Reshaping a minibinder against an Hsp90 ATPase activator domain

A lone phenylalanine sat in a loop of our target site, with lysines and arginines for company. The target was the Activator of Hsp90 ATPase N-terminal domain-containing protein from a Marine Group I thaumarchaeote, and the binder was a helical protein of 82 residues. Every structure and binding outcome here came from computation, and none from measurement.

Here is the target: MKPFDSFWNDLLIDLRTPKKITNWTVKKGNTGENFTAQEKNNHTILCTTPKGSEQSIPRKDFELIYENWEGYLSDRIMRKDFLPDTRFSKYTISIIHQFVN

And here is the starting binder: QFLSFLERYLSPDEIRNLSDAQRRFLYRLYLRIRRRGELSADQEEAAAAIARAVVRAGEDGEEAEALSDDAFDDFIDIIEEQ

Predicted complex (target, then binder):
Amino acid sequence: MKPFDSFWNDLLIDLRTPKKITNWTVKKGNTGENFTAQEKNNHTILCTTPKGSEQSIPRKDFELIYENWEGYLSDRIMRKDFLPDTRFSKYTISIIHQFVN
Amino acid sequence: QFLSFLERYLSPDEIRNLSDAQRRFLYRLYLRIRRRGELSADQEEAAAAIARAVVRAGEDGEEAEALSDDAFDDFIDIIEEQ
């Protein structure tokens, strides 16, 4: 996996326009409704559900989960382990899954 | 009982300092978990982490977003994934 700074910069470029993200977690696979992600500023990604609910995810949440991505995929690190340092990890995980590799 | 639920995961100081919003959110969580019956050890760990996250939401001043219906559903998903 490339360094987080490179991943983050590429992610911001890709999300200059809104992109559809498929909900995904390692335990459930592709599930539920898709949501939209777009860059809000250089440090935040805005997630919008089809019903219009909005959540802003900061860079730090992406960094924590990205740096532990292999541990997450292998069940060494679970979503509960990212609490309390992150919120809405489902959105963050789904975006990383779609844009890593 | 709700107080026993709180005491399982939070210290007396944390319980005493809960805001009304935090208390209502944790009560809603308690009711949802009670319907499931007994939690596994991994599910208990998730519930503990969630309770601490609810406490920290009050410290960060972001309660409305952090304690939203979407947050509640996500926390339930975390417990069920265990």

Each round mutated the best design so far, the incumbent, and was judged against it. Position numbers refer to the binder.

Round 1. We begin with I to F at position 78, in helix 6, where the isoleucine nestled against the target's R79, K80 and L83. The model suggested far lower affinity, and the starting design stayed. No reliable binding arrangement emerged, so we can only infer that the ring was too bulky for this spot.

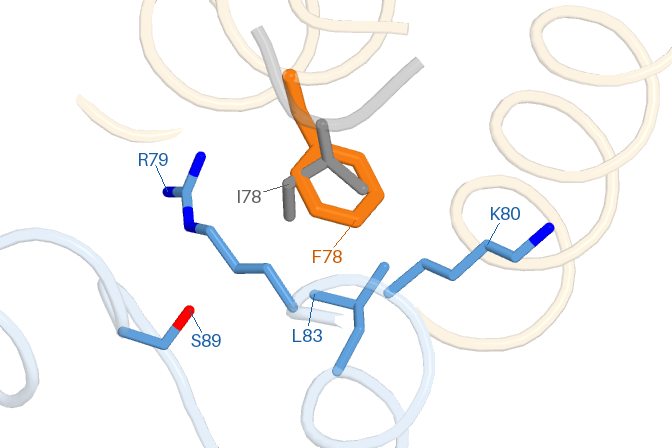
I to F at position 78 beside the target's R79, K80 and L83, with the old side chain gray, the new one orange and target residues blue. Here and below, any dashes link polar atoms that lie close in one sampled model; the discussion ignores those that don't recur across predictions.

Round 2. Next came E to A at position 45, A to Y at 71, E to L at 81 and Q to M at 82. On the target, E45 had paired with K80, A71 touched F88, E81 engaged T25, K27 and R79, and Q82 leaned on K80. The complex was predicted to form far less readily, and the set was dropped. The binder could not be placed convincingly. Removing acids that faced basic residues was a plausible cause, though no mutation was tested alone.

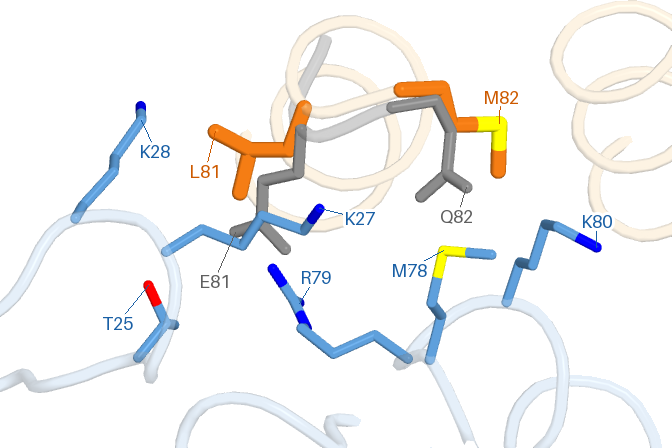
E to L at position 81 and Q to M at 82, near the target's T25, K27, R79 and K80.

Round 3. Now take A to M at position 46, in helix 4, and I to V at 78. Both old residues touched the target's K80, and the isoleucine also reached R79 and L83. Predicted affinity was compromised, so the incumbent stood. Methionine kept its contact, but valine held only R79, and the binder's A49 lost the target's L83. Despite gains elsewhere, thinner cover over that leucine may have been the cost.

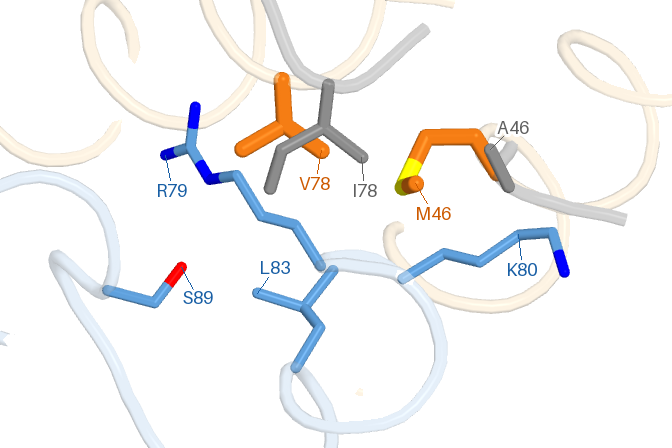
I to V at position 78 and A to M at 46, with the target's R79, K80 and L83.

Round 4. We looked at A to V at position 53, in helix 4, where alanine grazed the target's P84 and R87. The predicted call was little change in binding, and alanine stayed. Valine rested against the target's L83 and R87, so there was apparently room for it but little reward.

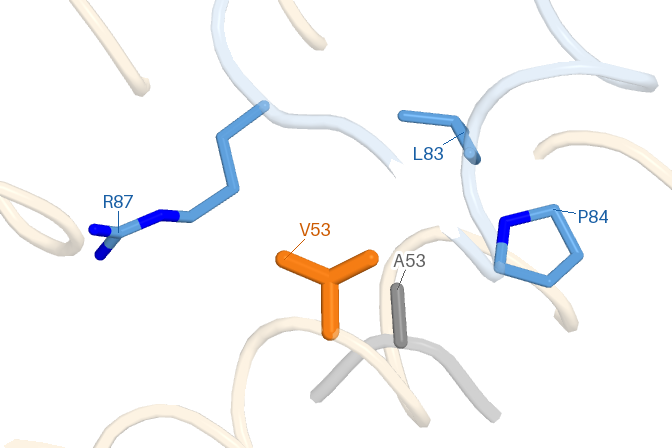
A to V at position 53, by the target's L83, P84 and R87.

Round 5. The mutation was A to Y at position 66, in helix 5, where alanine lay against the target's R87. Computationally, this binder bound comparably to the incumbent, which was retained. Tyrosine met the same arginine and found no new partner, which may explain the tie.

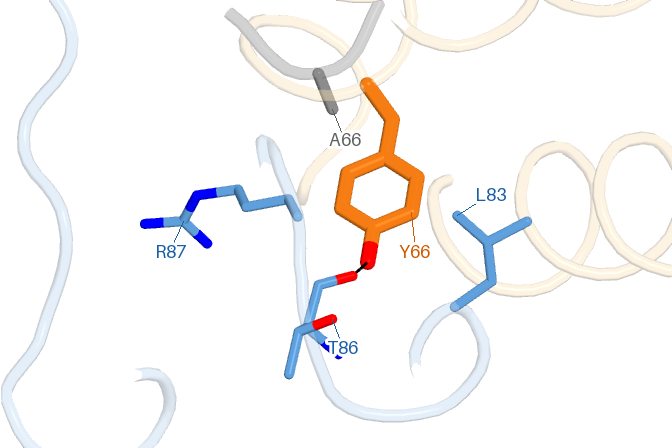
A to Y at position 66, next to the target's L83, T86 and R87.

Round 6. Consider E to H at position 65 with A to Q at 71. Both old residues touched the target's F88, and the glutamate also hydrogen bonded to the backbone of its S56. The prediction made this binder more potent, and it became the incumbent. Yet histidine only brushed the target's E54 and Q55, and glutamine only brushed R87. The contacts did not explain the gain.

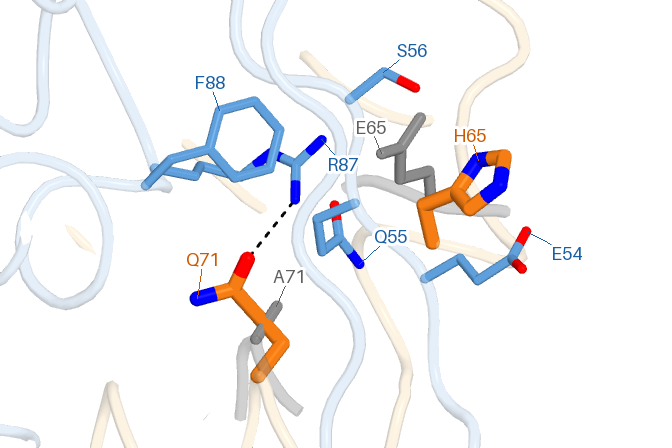
E to H at position 65 and A to Q at 71, with the target's E54, Q55, S56, R87 and F88.

Round 7. Then came A to S at position 49 and E to K at 81. Alanine had covered the target's L83, while glutamate lay along its K27 and K28 and formed a salt bridge with R79. The model put affinity far lower, and neither was kept. It found no trustworthy complex. A lysine among positive charges was the obvious suspect, but a hydroxyl beside leucine could also have hurt.

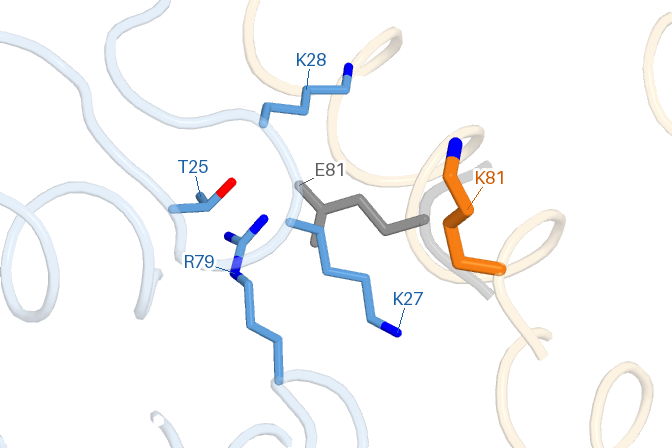
E to K at position 81, facing the target's T25, K27, K28 and R79.

Round 8. This round combined E to Y at position 62, A to I at 66, Q to M at 71 and D to E at 77. On the target, E62 had formed a salt bridge with R87, A66 rested on that arginine, Q71 skimmed it, and D77 paired with K28. The complex was expected to form less readily, so the incumbent remained. Isoleucine and methionine met R87, methionine also reached F88, and E77 paired with K28 and K90. Tyrosine had no lasting partner, and the lost salt bridge perhaps outweighed those additions.

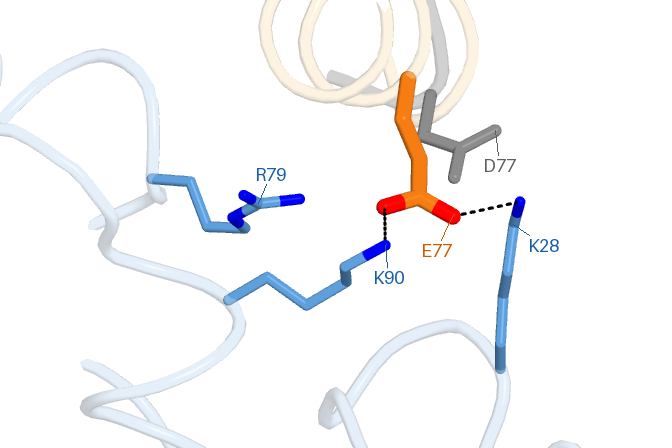
D to E at position 77, among the target's K28, R79 and K90.

Round 9. Here we had D to G at position 42, in helix 4, where aspartate made only glancing contact with the target's K80. Predicted affinity was essentially unaltered, and aspartate stayed. Glycine was just as peripheral, suggesting that this position contributed little.

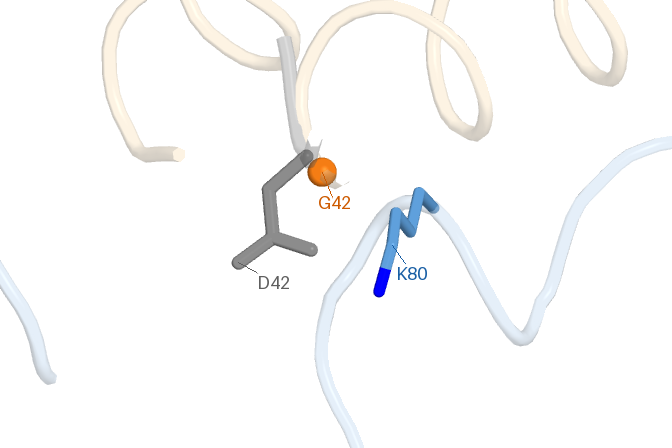
D to G at position 42, near the target's K80.

Round 10. We turned to D to E at position 74, in helix 6, where aspartate paired with the target's R79 and touched K90. The predicted call was enhanced binding, giving a new incumbent. Glutamate kept the salt bridge, rested on F88, and hydrogen bonded to S89 and to the backbone of S89 and K90. One extra methylene probably brought the carboxylate within reach of the start of that target helix, where backbone amides typically welcome a negative charge.

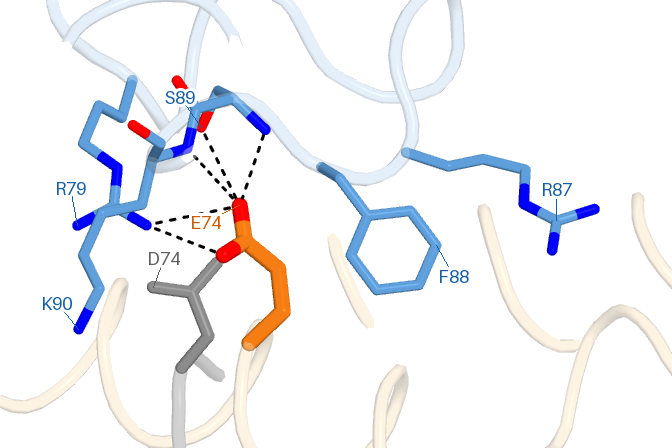
D to E at position 74, with the target's R79, F88, S89 and K90.

Round 11. The mutations were A to I at position 47, I to V at 50, H to E at 65 and A to V at 66. A47 had no regular partner and I50 grazed the target's L83. H65 by now hydrogen bonded to the target's R87, which A66 just reached. Computationally, the variant bound more favorably, and all four were carried forward. Positions 47 and 50 stayed marginal, and E65 only skimmed R87. However, V66 settled against that arginine and the binder's E62 regained its salt bridge to it. That may have helped, though no single mutation could be credited.

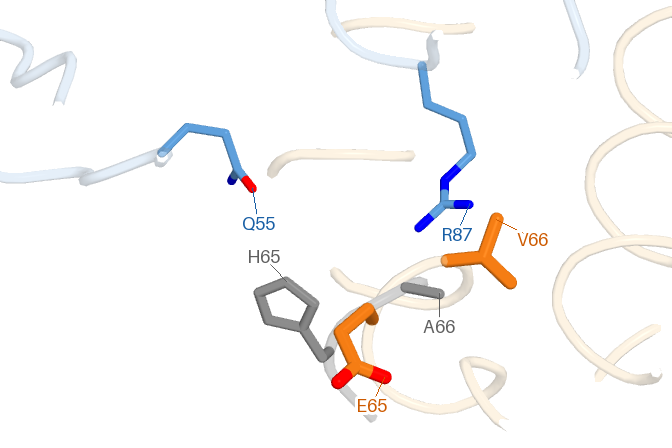
H to E at position 65 and A to V at 66, beside the target's Q55 and R87.

Round 12. Now E to N at position 74, where glutamate tied together the target's R79, F88, S89 and K90. This was predicted to make the binder less potent, and glutamate stayed. Asparagine hydrogen bonded to R79 and the backbone of R87 and touched K90, but lost the salt bridge and the bonds to S89 and K90. Both charge and reach seemed to matter.

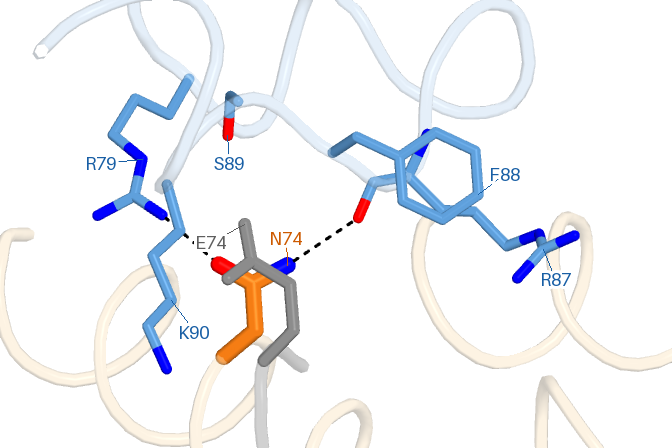
E to N at position 74, with the target's R79, R87, S89 and K90.

Round 13. Next were E to W at position 74 and E to T at 81. Both glutamates had paired with the target's R79, with E74 also holding S89 and K90, and E81 lying along T25, K27 and K28. The model suggested far lower affinity, and the pair was discarded. The binder shifted on the target. Tryptophan spread over T25, R79, S89 and K90, and threonine hydrogen bonded to R79, but these apparently could not replace the charge pairing.

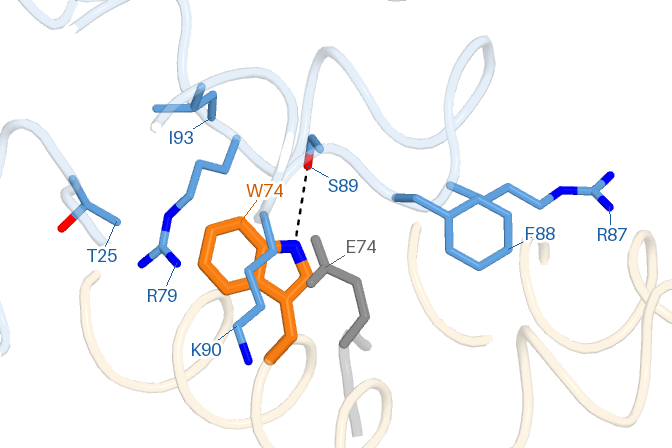
E to W at position 74, among the target's T25, R79, S89 and K90.

Round 14. Take D to I at position 70, in helix 6, where aspartate hydrogen bonded to the target's S53. The complex was predicted to form more readily, and this became the incumbent. Isoleucine lay against the target's Y91, while the binder's E65 picked up Q55 and a salt bridge to R87. Nonpolar contact with the ring likely repaid more than the old hydrogen bond had.

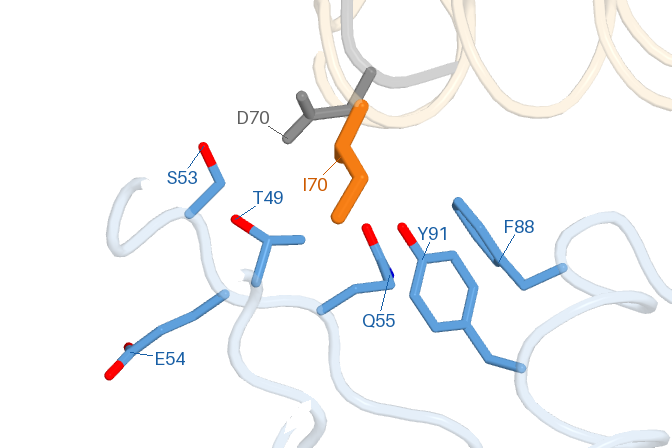
D to I at position 70, near the target's S53, Q55, F88 and Y91.

Round 15. This set was E to R at position 45, A to E at 49, I to V at 70 and Q to N at 71. On the target, E45 had paired with K80, A49 covered L83, I70 met Y91, and Q71 hydrogen bonded to R87 and lay against F88. Predicted affinity was severely compromised, and the incumbent held. Arginine brought positive charge close to K80, valine traded Y91 for F88, and E49 and N71 made only faint contact. Repulsion and shorter reach could each have contributed.

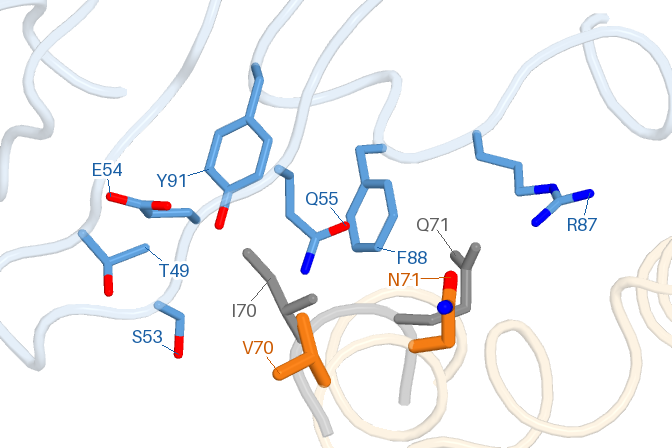
I to V at position 70 and Q to N at 71, with the target's R87, F88 and Y91.

Round 16. We looked at A to W at position 46 and D to W at 77. Alanine had sat against the target's K80, and aspartate paired with its K28 and R79. The predicted call was greatly reduced binding, so neither was adopted. No dependable complex was found, leaving crowding and lost charge as untested explanations.

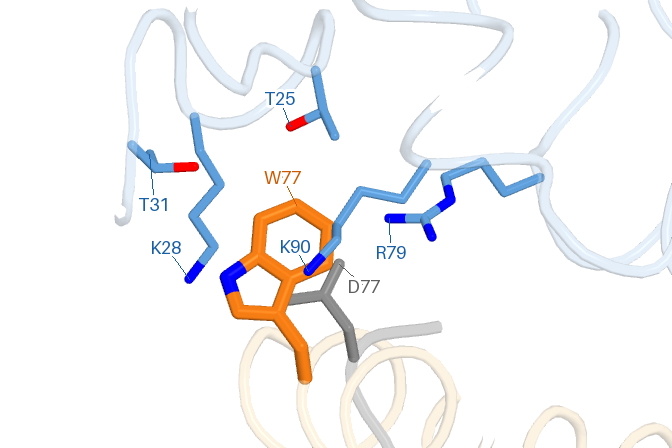
D to W at position 77, by the target's K28, R79 and K90.

The best design was therefore the one from round 14, predicted to bind far better than the start and with a confidently modelled interface. It carried I47, V50, V66, I70, Q71 and E74, with position 65 back at its original glutamate.

Here is its sequence: QFLSFLERYLSPDEIRNLSDAQRRFLYRLYLRIRRRGELSADQEEAIAAVARAVVRAGEDGEEAEVLSDIQFDEFIDIIEEQ

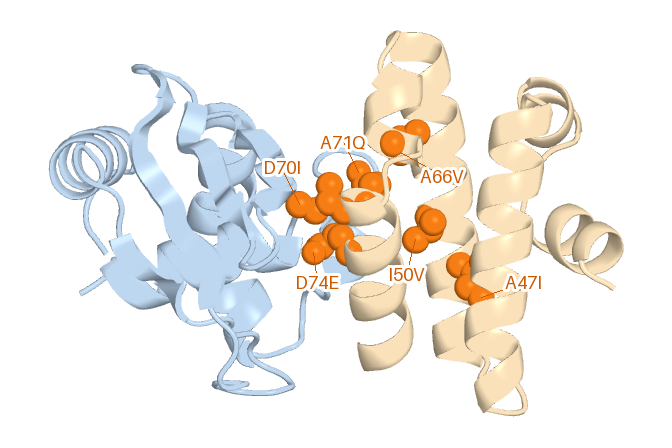
The final complex, with the target pale blue, the binder pale orange and side chains that differ from the start as orange spheres.

So what did this target want? The predictions favored acids facing its basic residues: the binder's E74, D77 and E81 around R79, K27 and K28, E45 at K80, and E62 and E65 at R87. The clearest case was position 74, where glutamate beat both aspartate and asparagine.

Between those charges, the predictions favored well-fitted nonpolar side chains: isoleucine at 78 against the target's R79, K80 and L83, isoleucine at 70 against Y91, and alanines at 46 and 49 against K80 and L83. Glutamine at 71 supplied hydrogen bonds to R87. Positions 42, 53 and 66 tolerated the single mutations tried.

The predictions argued against an aromatic ring at 78 and a neutral amide at 74. Less certainly, since these came in combinations, they also disfavored removing or reversing the charge at 45 and 81, and putting tryptophan at 46, 74 or 77.